Redesigning a minibinder against a Stage 0 sporulation protein A homolog

The target, a Stage 0 sporulation protein A homolog from Anaerosporobacter: MLRIAICDDDQALLHSYKNRIKALFESKHVDAIIFDYTKGSKLITECKEVAFDLIFLDIDMPEMSGFDVAEKINDINADTVIIFVTNEEQLVYRSLRYSPFRFIRKAYFVAELSEAIISFLDMYLKRNKTQVFNCINGEIVAINIKDIMYIESNKHKVTVYTQKKDIVTKAKIGELEENLKDFGFIRVHIGYLINMKYIFSIEKTEIIFVNQTSVPMSRHRTEQVKTEFHKYIRSDL

The starting 69-residue minibinder: MIDSREYRRRKRQLADRYERRLRRLFPAAARGEASREQGRRLNRLRERAYFQAQRLQEQNRQYLAWVRR

The binder's first two helices meet a target helix bearing Tyr93, Leu96 and Arg97. Its long third helix crosses the target's Phe101, Arg102, Phe103 and Met123, then continues toward Asp79, Lys197 and Gln212. All structures and binding outcomes here are computed, not measured in a laboratory. Each variant carries substitutions in the binder and is compared with the parent sequence, meaning the best design up to that point.

What does Ala30Leu do in the second helix? Predicted binding is reduced. Leucine keeps alanine's contact and backbone hydrogen bond with target Tyr93 but loses touch with target Gln90. Nearby, binder Pro27 and Gly32 lose their backbone hydrogen bonds to the target, suggesting that the larger side chain disturbs a closely fitted turn.

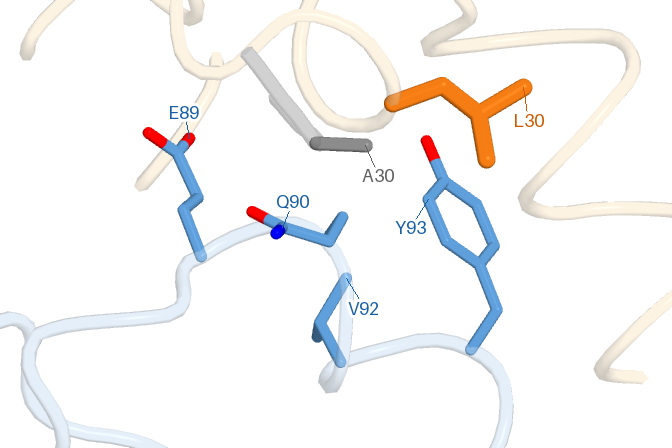
Ala30Leu near target Gln90 and Tyr93, with the old side chain in gray, the new one in orange and target residues in blue. These views use one predicted model apiece and draw its polar contacts as dashes; the description keeps to bonds found in a majority of the models.

How do Gly39Met and Gln54Met fare together in the third helix? Predicted binding is improved, and both are carried forward. Met39 lies against target Arg105, where glycine made no lasting contact, while position 54 still only grazes target Ala78 and Arg127. Binder Ala34 and Arg46 also gain hydrogen bonds. Methionine filling space beside the arginine is a plausible cause, but neither substitution is tested alone.

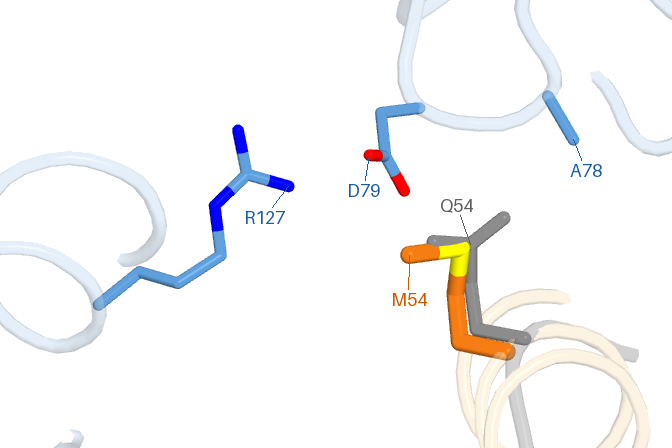
Gln54Met with target Ala78, Asp79 and Arg127.

What follows from Met39Asp and Gln57Phe in the same helix? Predicted binding is much weaker. Asp39 forms a salt bridge with target Arg105 but also sits near the like charge of target Glu112. Phe57 stays against target Ala78 yet cannot make glutamine's hydrogen bond to target Asp79, which also loses its salt bridge with binder Arg61. Repulsion, lost polar contacts or both may be responsible.

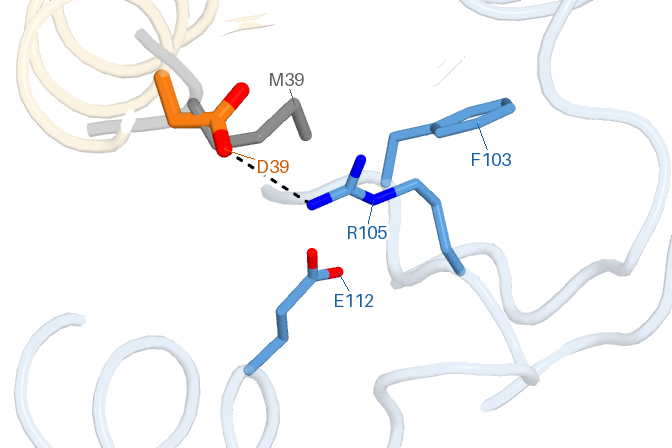
Met39Asp with target Phe103, Arg105 and Glu112.

Does Leu14Asn, in the first helix, make a difference? Predicted binding is essentially unchanged, so the parent sequence stays. Neither the nonpolar leucine nor the polar asparagine holds a contact with the target, which probably explains the tolerance.

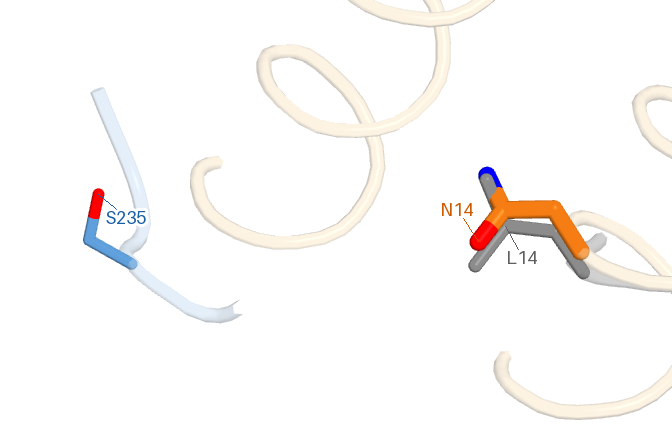
Leu14Asn with target Ser235.

What about Gln52Leu in the third helix? The variant performs about like its parent in silico and is not kept. Glutamine only brushes target Asp236, whereas leucine rests against target Ser235. A small polar partner may offer leucine little hydrophobic surface to bury.

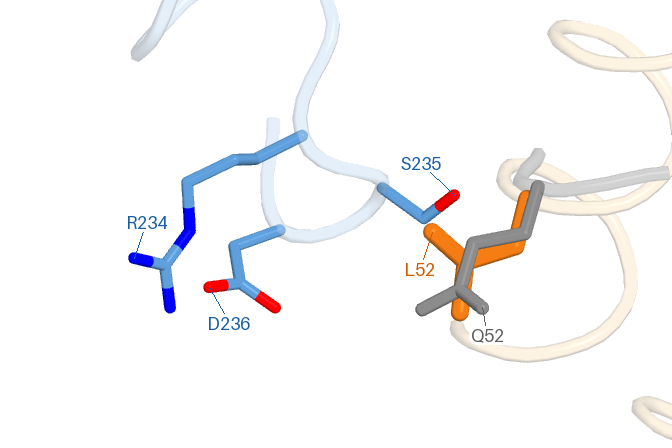
Gln52Leu with target Arg234, Ser235 and Asp236.

What happens when Leu14Tyr is paired with Ala34Phe, in the loop before the third helix? The variant is a far poorer predicted binder. Position 14 still makes no lasting contact. Phe34 keeps the backbone hydrogen bond to target Arg105, adds one to target Glu89 and touches target Val92. However, binder Ala30 loses its packing against target Tyr93, as does binder Tyr50 against target Met123. The bulky ring may shift the binder, though the two effects cannot be separated.

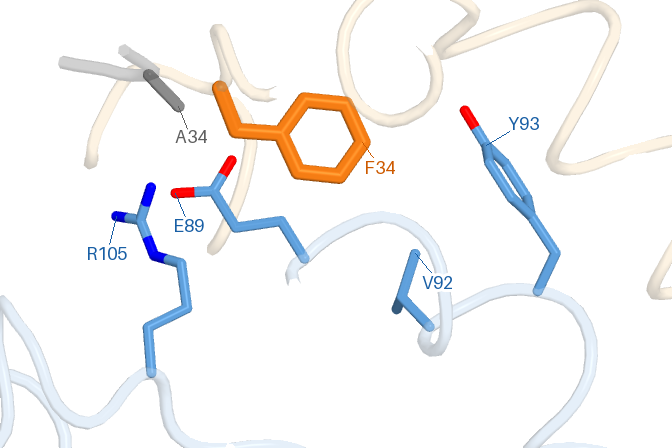
Ala34Phe with target Glu89, Val92, Tyr93 and Arg105.

How does Tyr50Asn affect the middle of the third helix? It underperforms the parent sequence in silico. Tyrosine lies against target Phe101 and Met123, while asparagine instead meets target Ser99 and hydrogen-bonds to the backbone of target Pro100. Binder Phe51 also loses contact with that methionine. The new polar bond apparently cannot replace an aromatic ring on this hydrophobic patch.

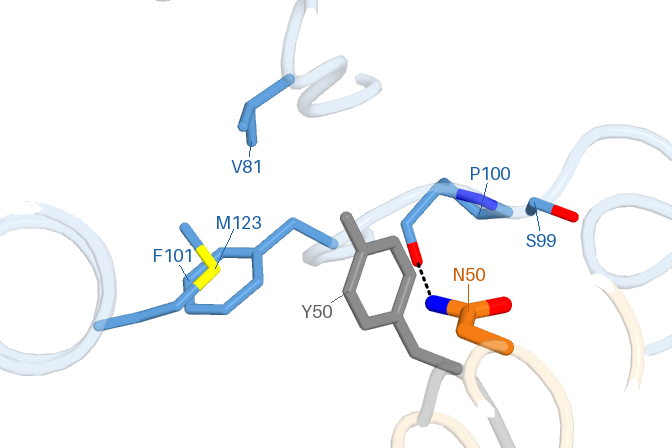
Tyr50Asn with target Ser99, Pro100, Phe101 and Met123.

What does Arg36Leu do near the start of the third helix? Predicted binding is stronger, and Leu36 joins the parent sequence. Arginine had no settled partner, but leucine nestles against target Tyr108, Ala111 and Glu112. A compact nonpolar side chain likely suits the tyrosine ring and alanine methyl group better than a long, charged one.

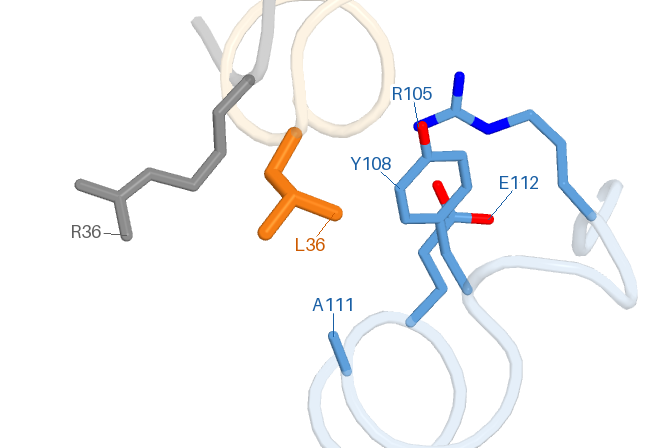
Arg36Leu with target Tyr108, Ala111 and Glu112.

And Trp66Arg, at the other end of that helix? Predicted binding stays about level, and tryptophan remains. A contact with target Phe200 gives way to one with target Gln212, suggesting that this edge of the interface does not depend on an aromatic ring.

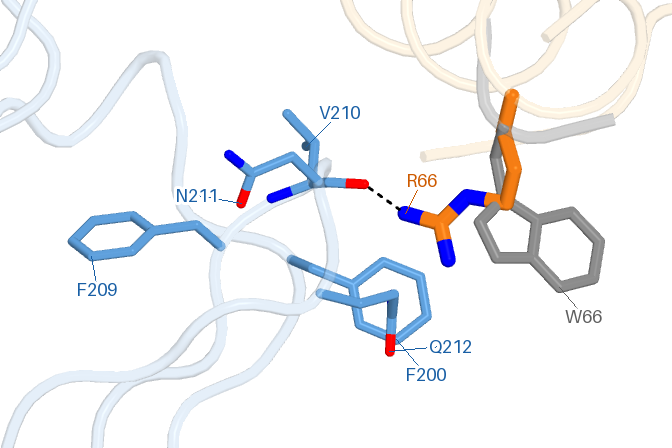
Trp66Arg with target Phe200 and Gln212, the old binder laid onto the new pose.

What is the effect of Arg69His at the binder's C-terminus? There is no appreciable change in predicted binding, and the parent sequence stands. Arginine touches target Gln212 and histidine finds no regular partner, so this terminal contact seems to contribute little.

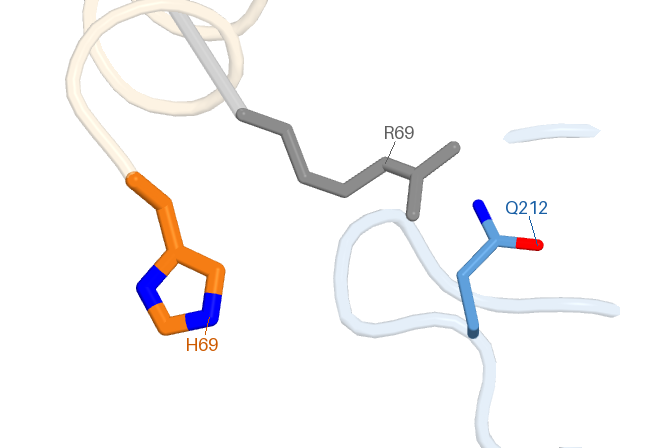
Arg69His with target Gln212.

How does the first helix respond to Tyr18Pro? Predicted binding is weaker. Tyrosine leans on target Leu96, which proline hardly reaches, and backbone hydrogen bonds to the target rearrange around the binder's second helix. Proline also lacks the amide hydrogen that a helix relies on, so distortion may compound the lost packing.

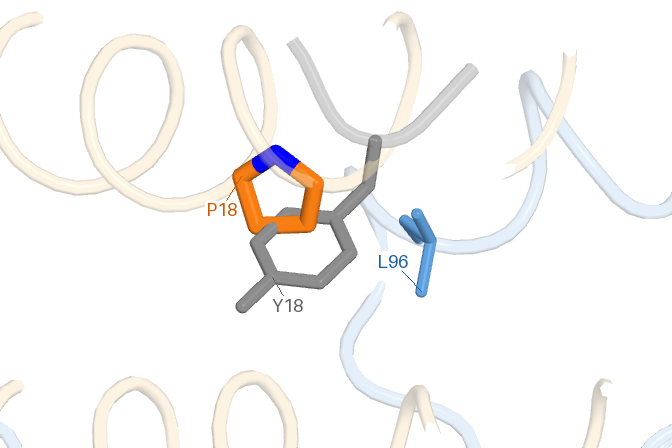
Tyr18Pro with target Leu96.

What comes of combining Glu19Ile in the first helix with Glu47Phe in the third? The result is a poorer predicted binder. Ile19 contacts target Tyr93, Leu96 and Arg97, and Phe47 keeps the contact with target Phe101, but the glutamates' salt bridges to target Arg97 and Arg102 disappear. Nonpolar contact seems an inadequate trade for charge pairing, although the cost cannot be assigned to either position.

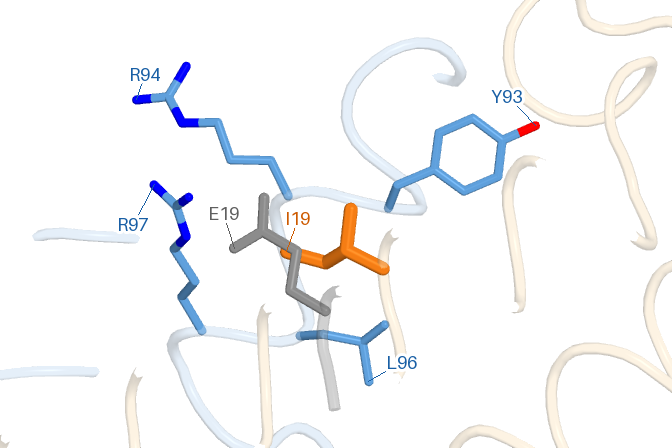
Glu19Ile with target Tyr93, Leu96 and Arg97.

Does Leu42Gln, in the third helix, alter the picture? Predicted binding is about the same, and leucine is retained. Glutamine largely gives up the contact with target Val92, and binder Arg46 loses its hydrogen bonds to target Val92 and Ser95. New contacts from binder Leu22 to target Val92 and from binder Ala29 to target Tyr93 may compensate.

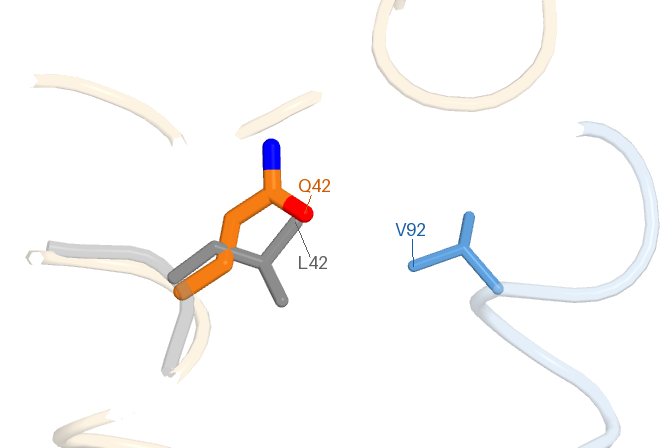
Leu42Gln with target Val92.

What about Arg46Met, one helical turn along? It outperforms the parent sequence in silico and is carried forward. Arginine hydrogen-bonds to target Ser95 and the Val92 backbone while touching target Leu96, Pro100 and Arg102. Methionine surrenders those bonds, keeps the packing and extends it to target Phe101 and Phe103. A flexible, uncharged side chain probably fits better in a largely hydrophobic pocket that already has a positive charge beside it.

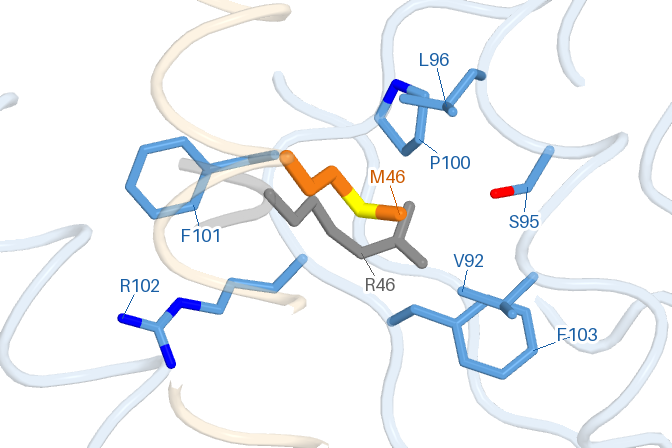
Arg46Met with target Leu96, Pro100, Phe101, Arg102 and Phe103.

How do Met39Trp and Trp66Phe behave together, toward opposite ends of the third helix? Predicted binding is effectively unchanged, and neither is adopted. Trp39 keeps the contact with target Arg105 and also reaches target Glu89, Val92, Phe103 and Glu112, hydrogen-bonding to the last two. Phe66 touches target Phe200 as well as Gln212. Losses may offset these gains, since binder Glu19 loses its salt bridge to target Arg97 and binder Leu36 leaves target Ala111.

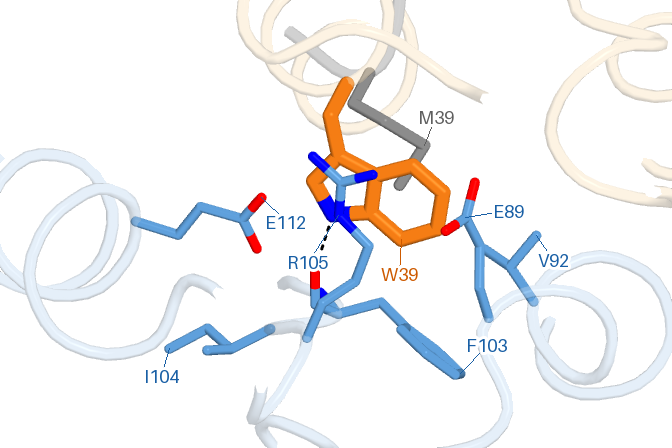
Met39Trp with target Glu89, Val92, Phe103, Arg105 and Glu112.

What does removing a hydroxyl group through Tyr50Phe do? The variant roughly matches its parent in silico, and tyrosine stays. Phenylalanine preserves the contacts with target Pro100, Phe101 and Met123 and adds target Val81. Taken with the asparagine variant, this suggests that the ring matters more than the hydroxyl.

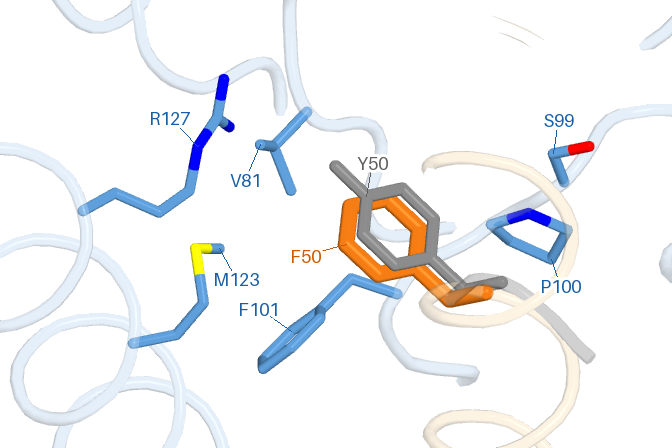
Tyr50Phe with target Val81, Pro100, Phe101 and Met123.

How does Lys11His fare in the first helix? Predicted binding holds steady, and the substitution is not kept. Histidine hydrogen-bonds to target Ser99, which lysine only skims, but binder Gln57 loses its hydrogen bond to target Asp79 and binder Glu58 its contact with target Lys197. These changes may cancel out.

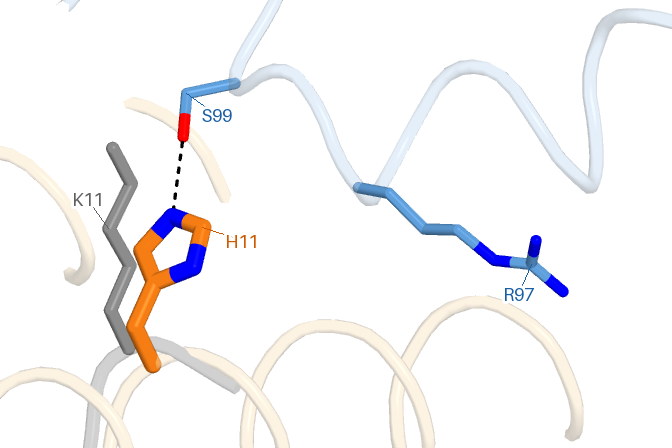
Lys11His with target Arg97 and Ser99.

What results from Arg55Asn in the third helix? It is a comparable predicted binder, and the parent sequence is retained. Arginine lies against target Tyr232 and forms a salt bridge with target Asp236, while the shorter asparagine keeps neither interaction. The contacts do not explain why this loss is tolerated.

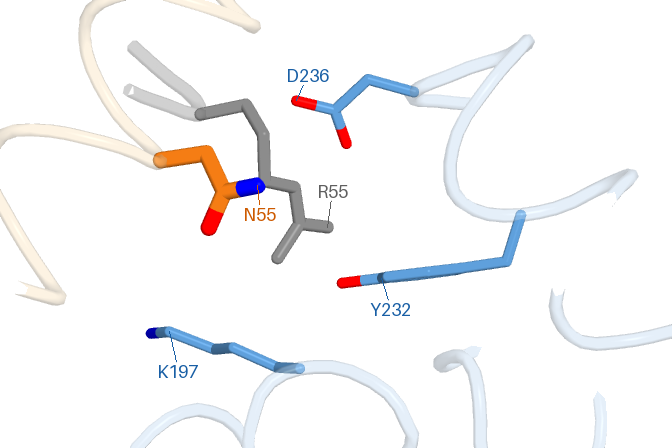
Arg55Asn with target Lys197, Tyr232 and Asp236.

Which design is best overall? It combines Arg36Leu, Gly39Met, Arg46Met and Gln54Met. Its predicted binding is much stronger than that of the starting design, and its interface is modelled with confidence.

Its sequence: MIDSREYRRRKRQLADRYERRLRRLFPAAARGEASLEQMRRLNRLMERAYFQAMRLQEQNRQYLAWVRR

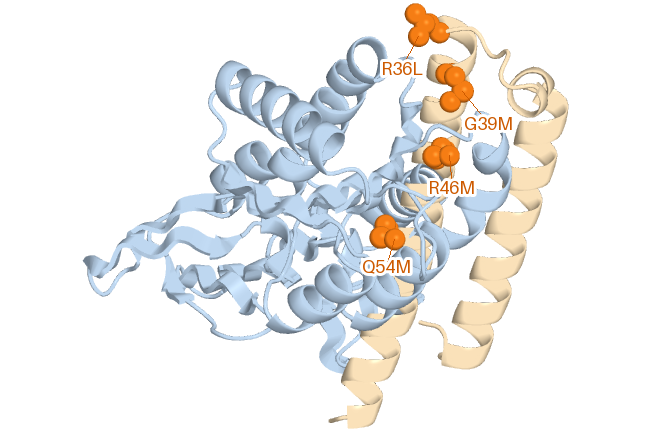
The final complex, with the target in pale blue, the binder in pale orange and side chains that differ from the start as orange spheres.

So what does this target want from a binder? The predictions favor hydrophobic side chains along the binder's third helix: leucine at 36 against target Tyr108 and Ala111, methionine at 46 among target Leu96, Pro100, Phe101 and Phe103, and an aromatic ring at 50 against target Phe101 and Met123. Methionine at 39, beside target Arg105, fits this pattern, though its gain is seen only together with Met54.

Around that core, the favored design has a small alanine at binder position 30 beside target Tyr93 and a tyrosine at 18 against target Leu96. It also keeps polar partners, with binder Glu19 and Glu47 facing target Arg97 and Arg102, and binder Gln57 and Arg61 facing target Asp79.

The predictions argue against leucine at binder position 30, proline at 18 and a small polar residue at 50. Paired substitutions also caution against a bulky ring at 34, an acid near target Glu112 and hydrophobic replacements for those polar partners. Binder positions 11, 42, 52, 55, 66 and 69 tolerate the substitutions tried, and added contacts alone do not guarantee stronger predicted binding.